# Reshaping a minibinder against a bacterial DNA repair methyltransferase

The starting design is an 84-residue minibinder that sets three helices against its target, a bacterial methylated-DNA--protein-cysteine methyltransferase.

Target sequence: MTSSTLRVLTSPIGPIRIEVLDGRVRHVGIADGTEPATPTPAEHSGDAAVASVAVEQVQEYLDRRRTRFDLPLDLPGTPFQRSVWEVLQGIPYGETISYGELARRVGNPAAQRAVGGANRSNPIAIVVPCHRVIGADGGLGGYAFGVERKRWLLDLEQG

Starting binder: MTITVEFSAEDLREAARVFIDMMARRGDVDRAIRRAFRRIARRHPEELSSLSEDDAARLLVLMYLAWWRSGGRPRRARIRFRLR

This is the structural model for those sequences.
């Protein structure tokens, strides 16, 4: 039976939970600090090593020493969700696009509501930059971990 | 402490094979990691002869990622690596 490897990193926006399964990062989330996940032992040194590299890259990002992630990812979702998350990975550090532009890049300009839903369901926050998608009017819209954390991440990237 | 090692294409392919097999759930992952690292370390004895098992595994991840970034056709890679 394969179980995931869990690591937790302290941050100004709350504990960041990183989950690795079968050598790939499958989840990154931001906790409220009231229920931080307990780190779990890795089943083998490969999963522990991937988790350690992921923690290091997220810490470097938080310290403004990294603008791009290089990590093995597992993005479990529908084909539509995965197409949205792939476009997200192309949004450069410090830049944003609108939900309308996201829909256009996915190839379905009429699908703004649907891409918004997929954006909020991103399993790998920060690394897959769903926070870089905002309203056409500059409003932040939603964020799975709260608008204040989204604003914090955008402000971090402006330097 | 940070070391820098220049790995050959062969080194990168060996690391990639381990991680591809790990993701496909083939065989004993820890044994495969140790075996690949011993082969690679023999080619880089001054830099790699005394790494801990944890540092060795972390280095192999970075080598796999270099292989991945090359589209599976690496030439060589210069990797800066932070010891724990």

The binder's third helix lies along the target helix bearing Ala49, Val50 and Val53, and reaches the loop from Asp70 to Pro72. Its first helix sits near the target's Asp22 and Arg24, and its second meets His44 and Ser45. Salt bridges link the binder's Arg25 to the target's Asp22, Arg69 to Asp70, and Arg58 and Arg84 to Glu56.

All structures and binding changes here are computed, and none is confirmed by measurement. Each candidate carries substitutions in the binder and is compared with the incumbent, the best design so far.

## Leucine 65 to phenylalanine

This variant is predicted to engage the target less strongly than the starting design. Phe65 meets the same target residues as the leucine: Asp70, Leu71 and Pro72. The rigid ring may fit this loop less comfortably, though the contacts show no clear defect.

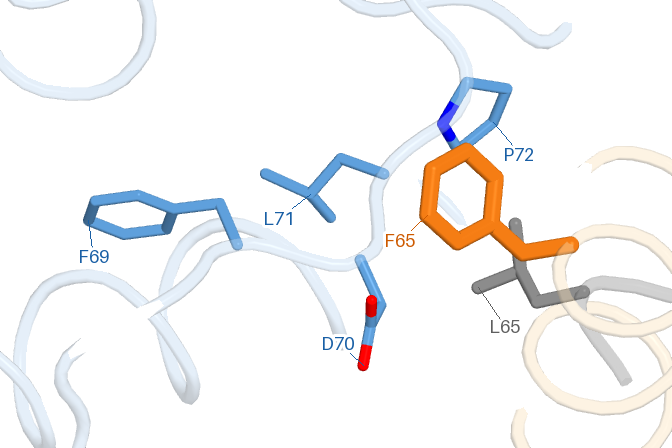
Leucine 65 to phenylalanine beside the target's Asp70, Leu71 and Pro72, with the old side chain gray, the new one orange and target residues blue. Here and below, any dashes link polar atoms that lie close in one sampled model; the text follows the consensus of the predictions, so the two can differ.

## Arginine 25 to leucine, aspartate 30 to leucine, leucine 65 to valine

For predicted binding, this trio is strongly detrimental. Leu25 gives up the salt bridge to the target's Asp22, and Leu30 cannot hydrogen-bond to its Ser45 as the aspartate does. Val65 keeps the leucine's neighbors. The lost polar links are plausible causes, but no substitution is tested alone.

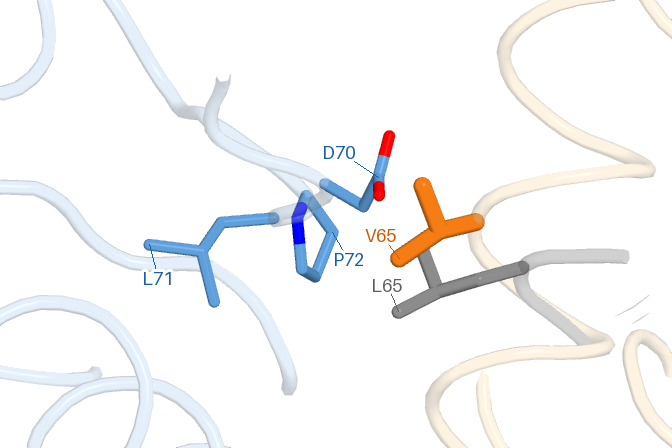
Leucine 65 to valine beside the target's Asp70, Leu71 and Pro72.

## Methionine 23 to alanine, leucine 62 to phenylalanine

This pair likely favors complex formation by a wide margin, and becomes the incumbent. Ala23 only grazes the target's Arg24, where the methionine rests, while Phe62 takes over the leucine's contact with the target's Val53. The binder's Met22, Ile33 and Tyr64 gain contacts, suggesting a subtle reseating that cannot be credited to either change alone.

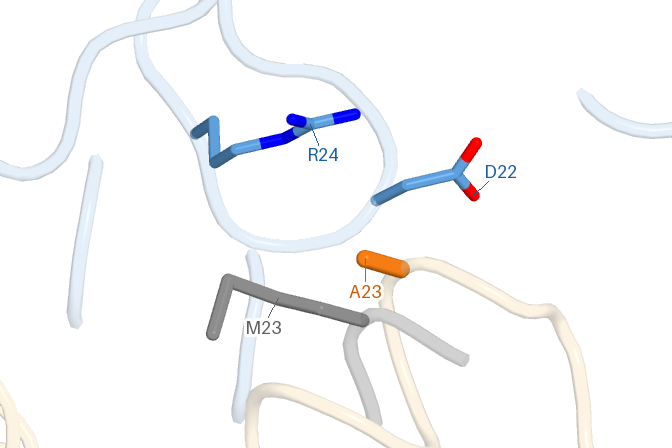
Methionine 23 to alanine near the target's Asp22 and Arg24.

## Tryptophan 68 to arginine

For this variant, the predicted affinity improves, and Arg68 is carried forward. The tryptophan has no consistent partner, whereas the arginine brushes the target's Pro72 and Leu73. A flexible, charged side chain may suit this edge better than an idle ring, though such light contact explains little.

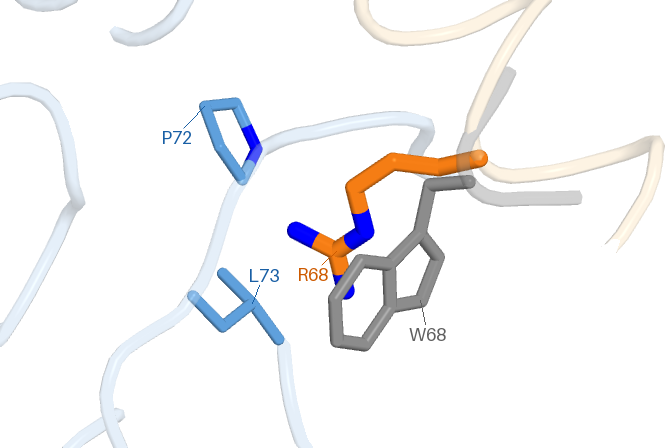
Tryptophan 68 to arginine near the target's Pro72 and Leu73.

## Alanine 23 to methionine, valine 29 to serine

This candidate is modelled to engage the target about as strongly as the incumbent, which stays. Met23 again rests on the target's Arg24, while Ser29 loosens the valine's contact with His44. The binder's Asp30 gains a hydrogen bond to that histidine, but Ile33 and Tyr64 lose contacts, so the effects may cancel.

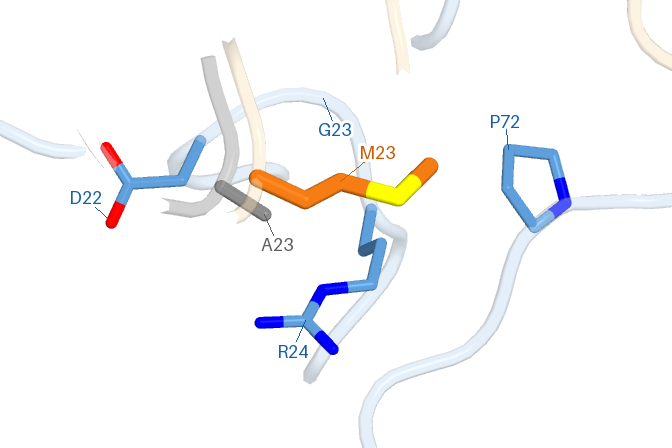
Alanine 23 to methionine near the target's Asp22, Gly23 and Arg24.

## Arginine 58 to serine, valine 61 to tryptophan

Together these are predicted to be highly detrimental, and the binder can no longer be placed reliably. In the incumbent, Arg58 pairs with the target's Glu56, and Val61 nestles against its Ala49, Val50 and Val53. Serine cannot form that salt bridge, and tryptophan may be too large for the patch.

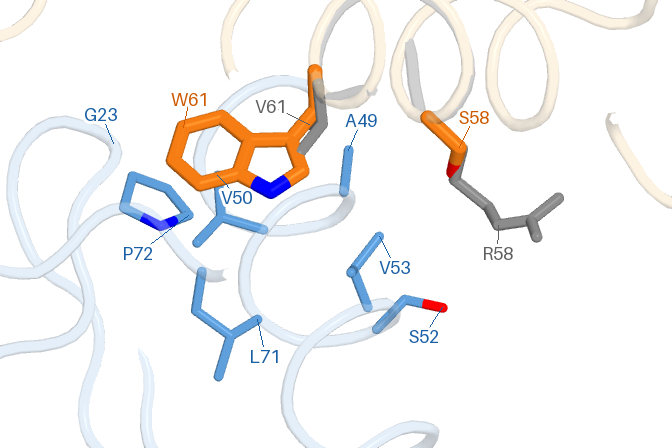
Valine 61 to tryptophan and arginine 58 to serine, overlaid on the earlier pose near the target's Ala49, Val50, Ser52 and Val53.

## Valine 29 to serine, valine 61 to phenylalanine, phenylalanine 62 to leucine

This combination likely favors complex formation, and all three substitutions enter the incumbent. Phe61 keeps the valine's contacts and extends to the target's Pro72, spanning nonpolar surface from helix to loop. Leu62 eases away from the target's Val53, and Ser29 from its His44.

Meanwhile, the binder's Phe19 reaches the target's Gly46, Asp30 hydrogen-bonds to His44, and the Ala23 backbone bonds to that of Asp22. The binder's Arg58 loses its salt bridge. Broader nonpolar coverage may help, but the credit belongs to the set.

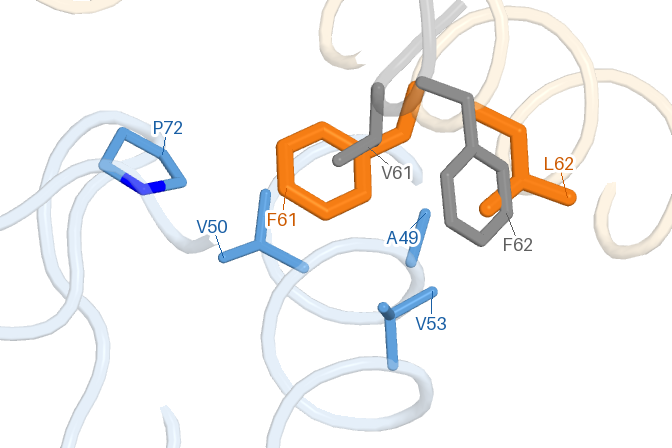
Valine 61 to phenylalanine and phenylalanine 62 to leucine against the target's Ala49, Val50, Val53 and Pro72.

## Isoleucine 33 to phenylalanine, arginine 58 to threonine, leucine 62 to glutamate

The computed affinity of this variant declines. Phe33, like the isoleucine, makes only glancing contact, and Thr58 has less hold on the target's Ala49 than the arginine. Glu62 puts a negative charge near the target's Glu56, where repulsion is plausible. Hydrogen bonds to the target's Ser45 and Ser52 also disappear.

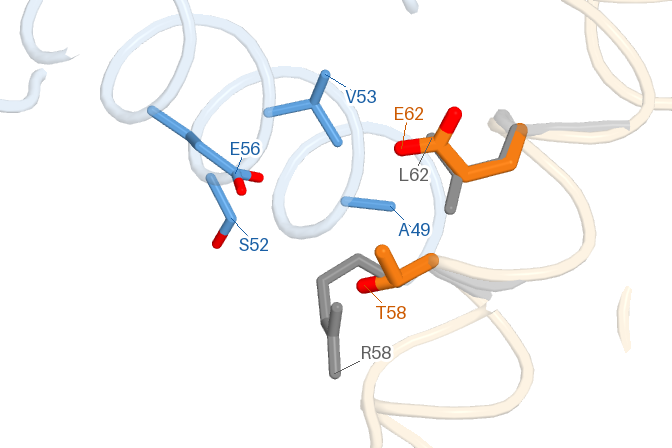
Arginine 58 to threonine and leucine 62 to glutamate near the target's Ala49, Val53 and Glu56.

## Alanine 23 to serine, aspartate 30 to glutamate, arginine 68 to asparagine

This candidate is expected to engage the target less strongly than the incumbent. Ser23 lacks the backbone bond to the target's Asp22, and the longer Glu30 keeps its bonds to Ser45 but not to His44. In the incumbent, Arg68 hydrogen-bonds to the target's Leu71 backbone and leans on Pro72; the shorter asparagine does neither. Any of these losses could contribute.

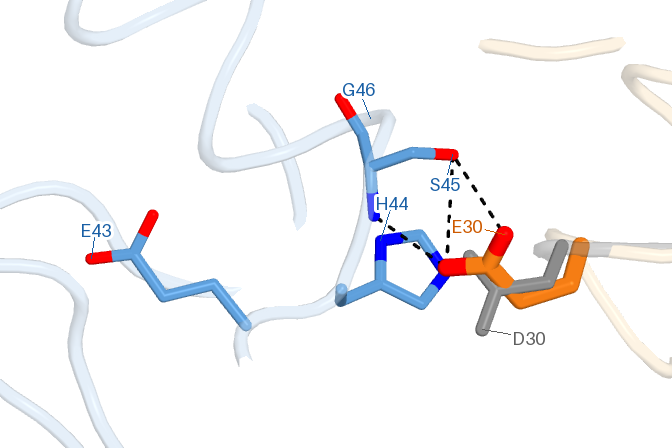
Aspartate 30 to glutamate beside the target's His44 and Ser45.

## Serine 29 to aspartate, isoleucine 33 to leucine, alanine 57 to phenylalanine

These substitutions are severely detrimental to modelled binding. Asp29 drifts from the target's His44, Leu33 remains marginal, and Phe57 adds His44 to the alanine's contact with Ser45. That bulk may pry the surfaces apart, since the binder's Phe19, Asp30 and Phe61 each lose an interaction. Its Asp28 also comes close to the target's similarly charged Asp47.

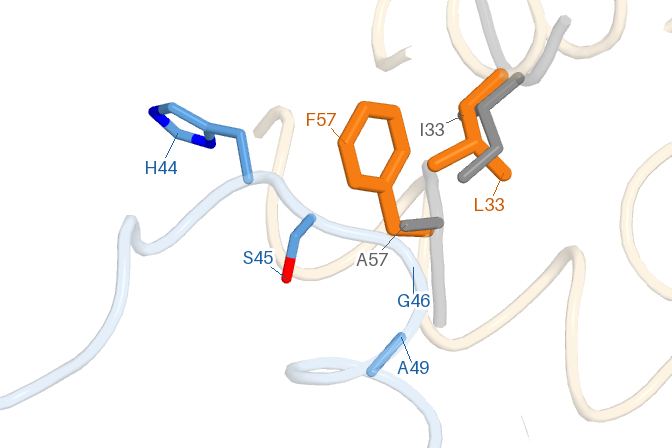
Alanine 57 to phenylalanine and isoleucine 33 to leucine near the target's His44, Ser45 and Gly46.

## Leucine 65 to arginine

This substitution likely disfavors complex formation, and heavily. The leucine rests against the target's Asp70, but arginine forms no salt bridge there and merely skims Val53, Gln57 and Asp70. The binder's Phe61 also loses the target's Ala49. With the earlier phenylalanine result, this suggests the position needs a nonpolar side chain of about leucine's size.

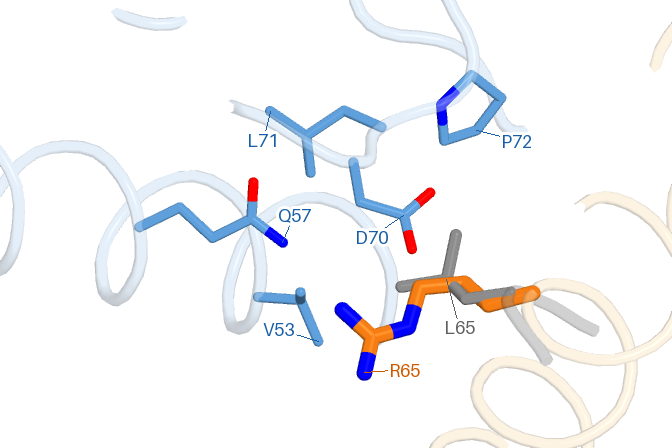
Leucine 65 to arginine among the target's Val53, Gln57 and Asp70.

## Phenylalanine 19 to tyrosine, phenylalanine 61 to leucine

Here the predicted affinity holds roughly steady, and the incumbent stays. Tyr19 keeps the target's Gly46 but loses Val50. Leu61 reaches all the same target residues as the phenylalanine, including Pro72, which suggests that position 61 needs nonpolar reach more than an aromatic ring.

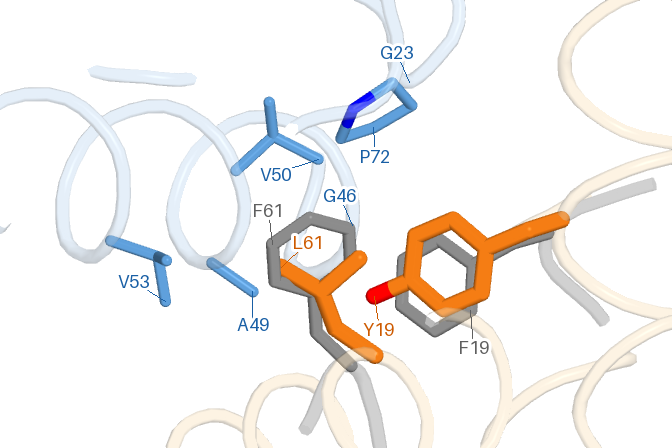
Phenylalanine 61 to leucine and phenylalanine 19 to tyrosine near the target's Gly46, Val50, Val53 and Pro72.

## Arginine 25 to tryptophan, arginine 68 to alanine, arginine 69 to tyrosine

This variant is predicted to engage the target far less strongly, with no dependable binding arrangement. It removes the arginines that pair with the target's Asp22 and Asp70 and bond to its Leu71 backbone. The uncharged replacements probably leave both ends of the interface poorly anchored.

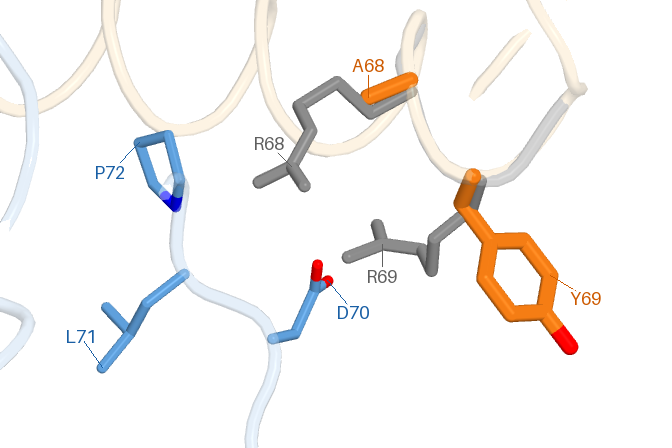
Arginine 69 to tyrosine and arginine 68 to alanine, overlaid on the earlier pose beside the target's Asp70, Leu71 and Pro72.

## Phenylalanine 19 to histidine, arginine 84 to lysine

For computed binding, this pair is very detrimental, and the binder's placement becomes uncertain. Histidine is more polar than the phenylalanine covering the target's Gly46 and Val50. Lysine keeps the charge of Arg84, but may not reproduce its simultaneous hold on the target's Ser52 and Glu56. Either could be responsible.

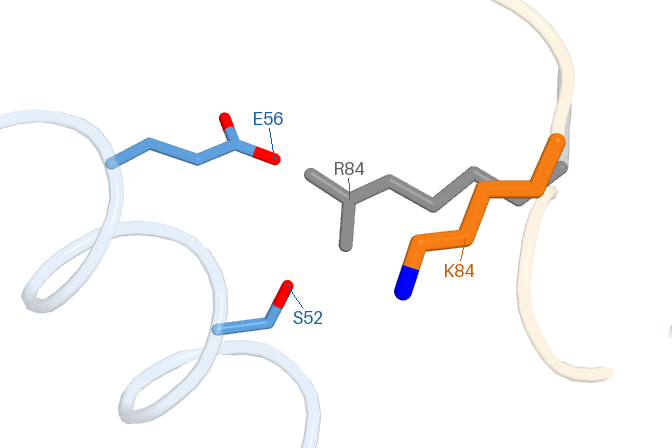
Arginine 84 to lysine near the target's Ser52 and Glu56.

## Phenylalanine 19 to lysine

This substitution likely disfavors complex formation severely, leaving no trustworthy model of the complex. Lysine replaces the ring covering the target's Gly46 and Val50 with a charged chain. Taken with the tyrosine and histidine candidates, this suggests the patch prefers a large, mostly nonpolar ring.

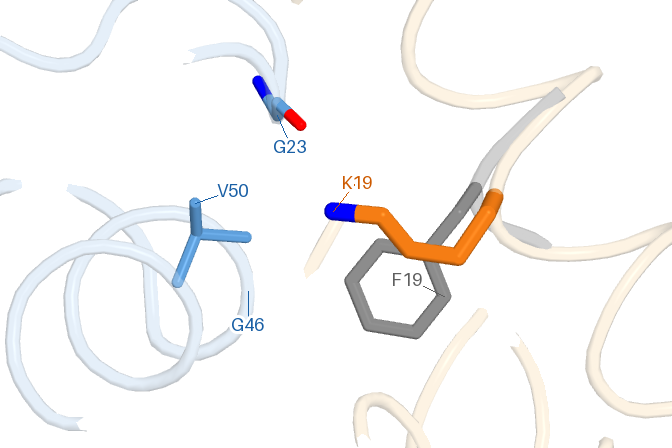
Phenylalanine 19 to lysine, overlaid on the earlier pose near the target's Gly23, Gly46 and Val50.

## What this target wants from a binder

The best design carries methionine 23 to alanine, valine 29 to serine, valine 61 to phenylalanine and tryptophan 68 to arginine, with position 62 back at leucine. It is predicted to bind far better than the start, through a confidently modelled interface.

Final binder: MTITVEFSAEDLREAARVFIDMAARRGDSDRAIRRAFRRIARRHPEELSSLSEDDAARLLFLMYLAWRRSGGRPRRARIRFRLR

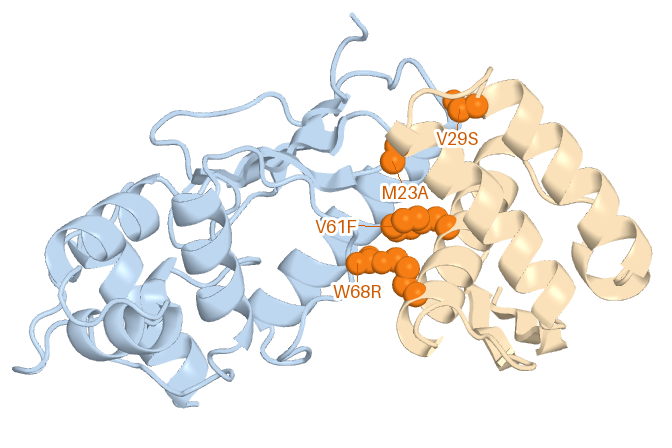
The final complex, with the target pale blue, the binder pale orange and side chains that differ from the start as orange spheres.

The predictions favor a nonpolar center. Binder position 19 suits phenylalanine, or possibly tyrosine, over the target's Gly46. Position 61 suits phenylalanine or leucine, spanning the target's Ala49, Val50, Val53 and Pro72. Position 65 does best with leucine.

Around that center, they favor polar anchors: the binder's Arg25 with the target's Asp22, Asp30 with His44 and Ser45, Arg68 with the Leu71 backbone, Arg69 with Asp70, and Arg84 with Ser52 and Glu56. Of these, only Arg68 is tested alone.

The clearest things to avoid are positive charge at binder positions 19 and 65, and phenylalanine at 65. Combined substitutions also caution against bulk at 57, tryptophan at 61, negative charge near the target's Glu56, and trading the polar anchors for nonpolar side chains.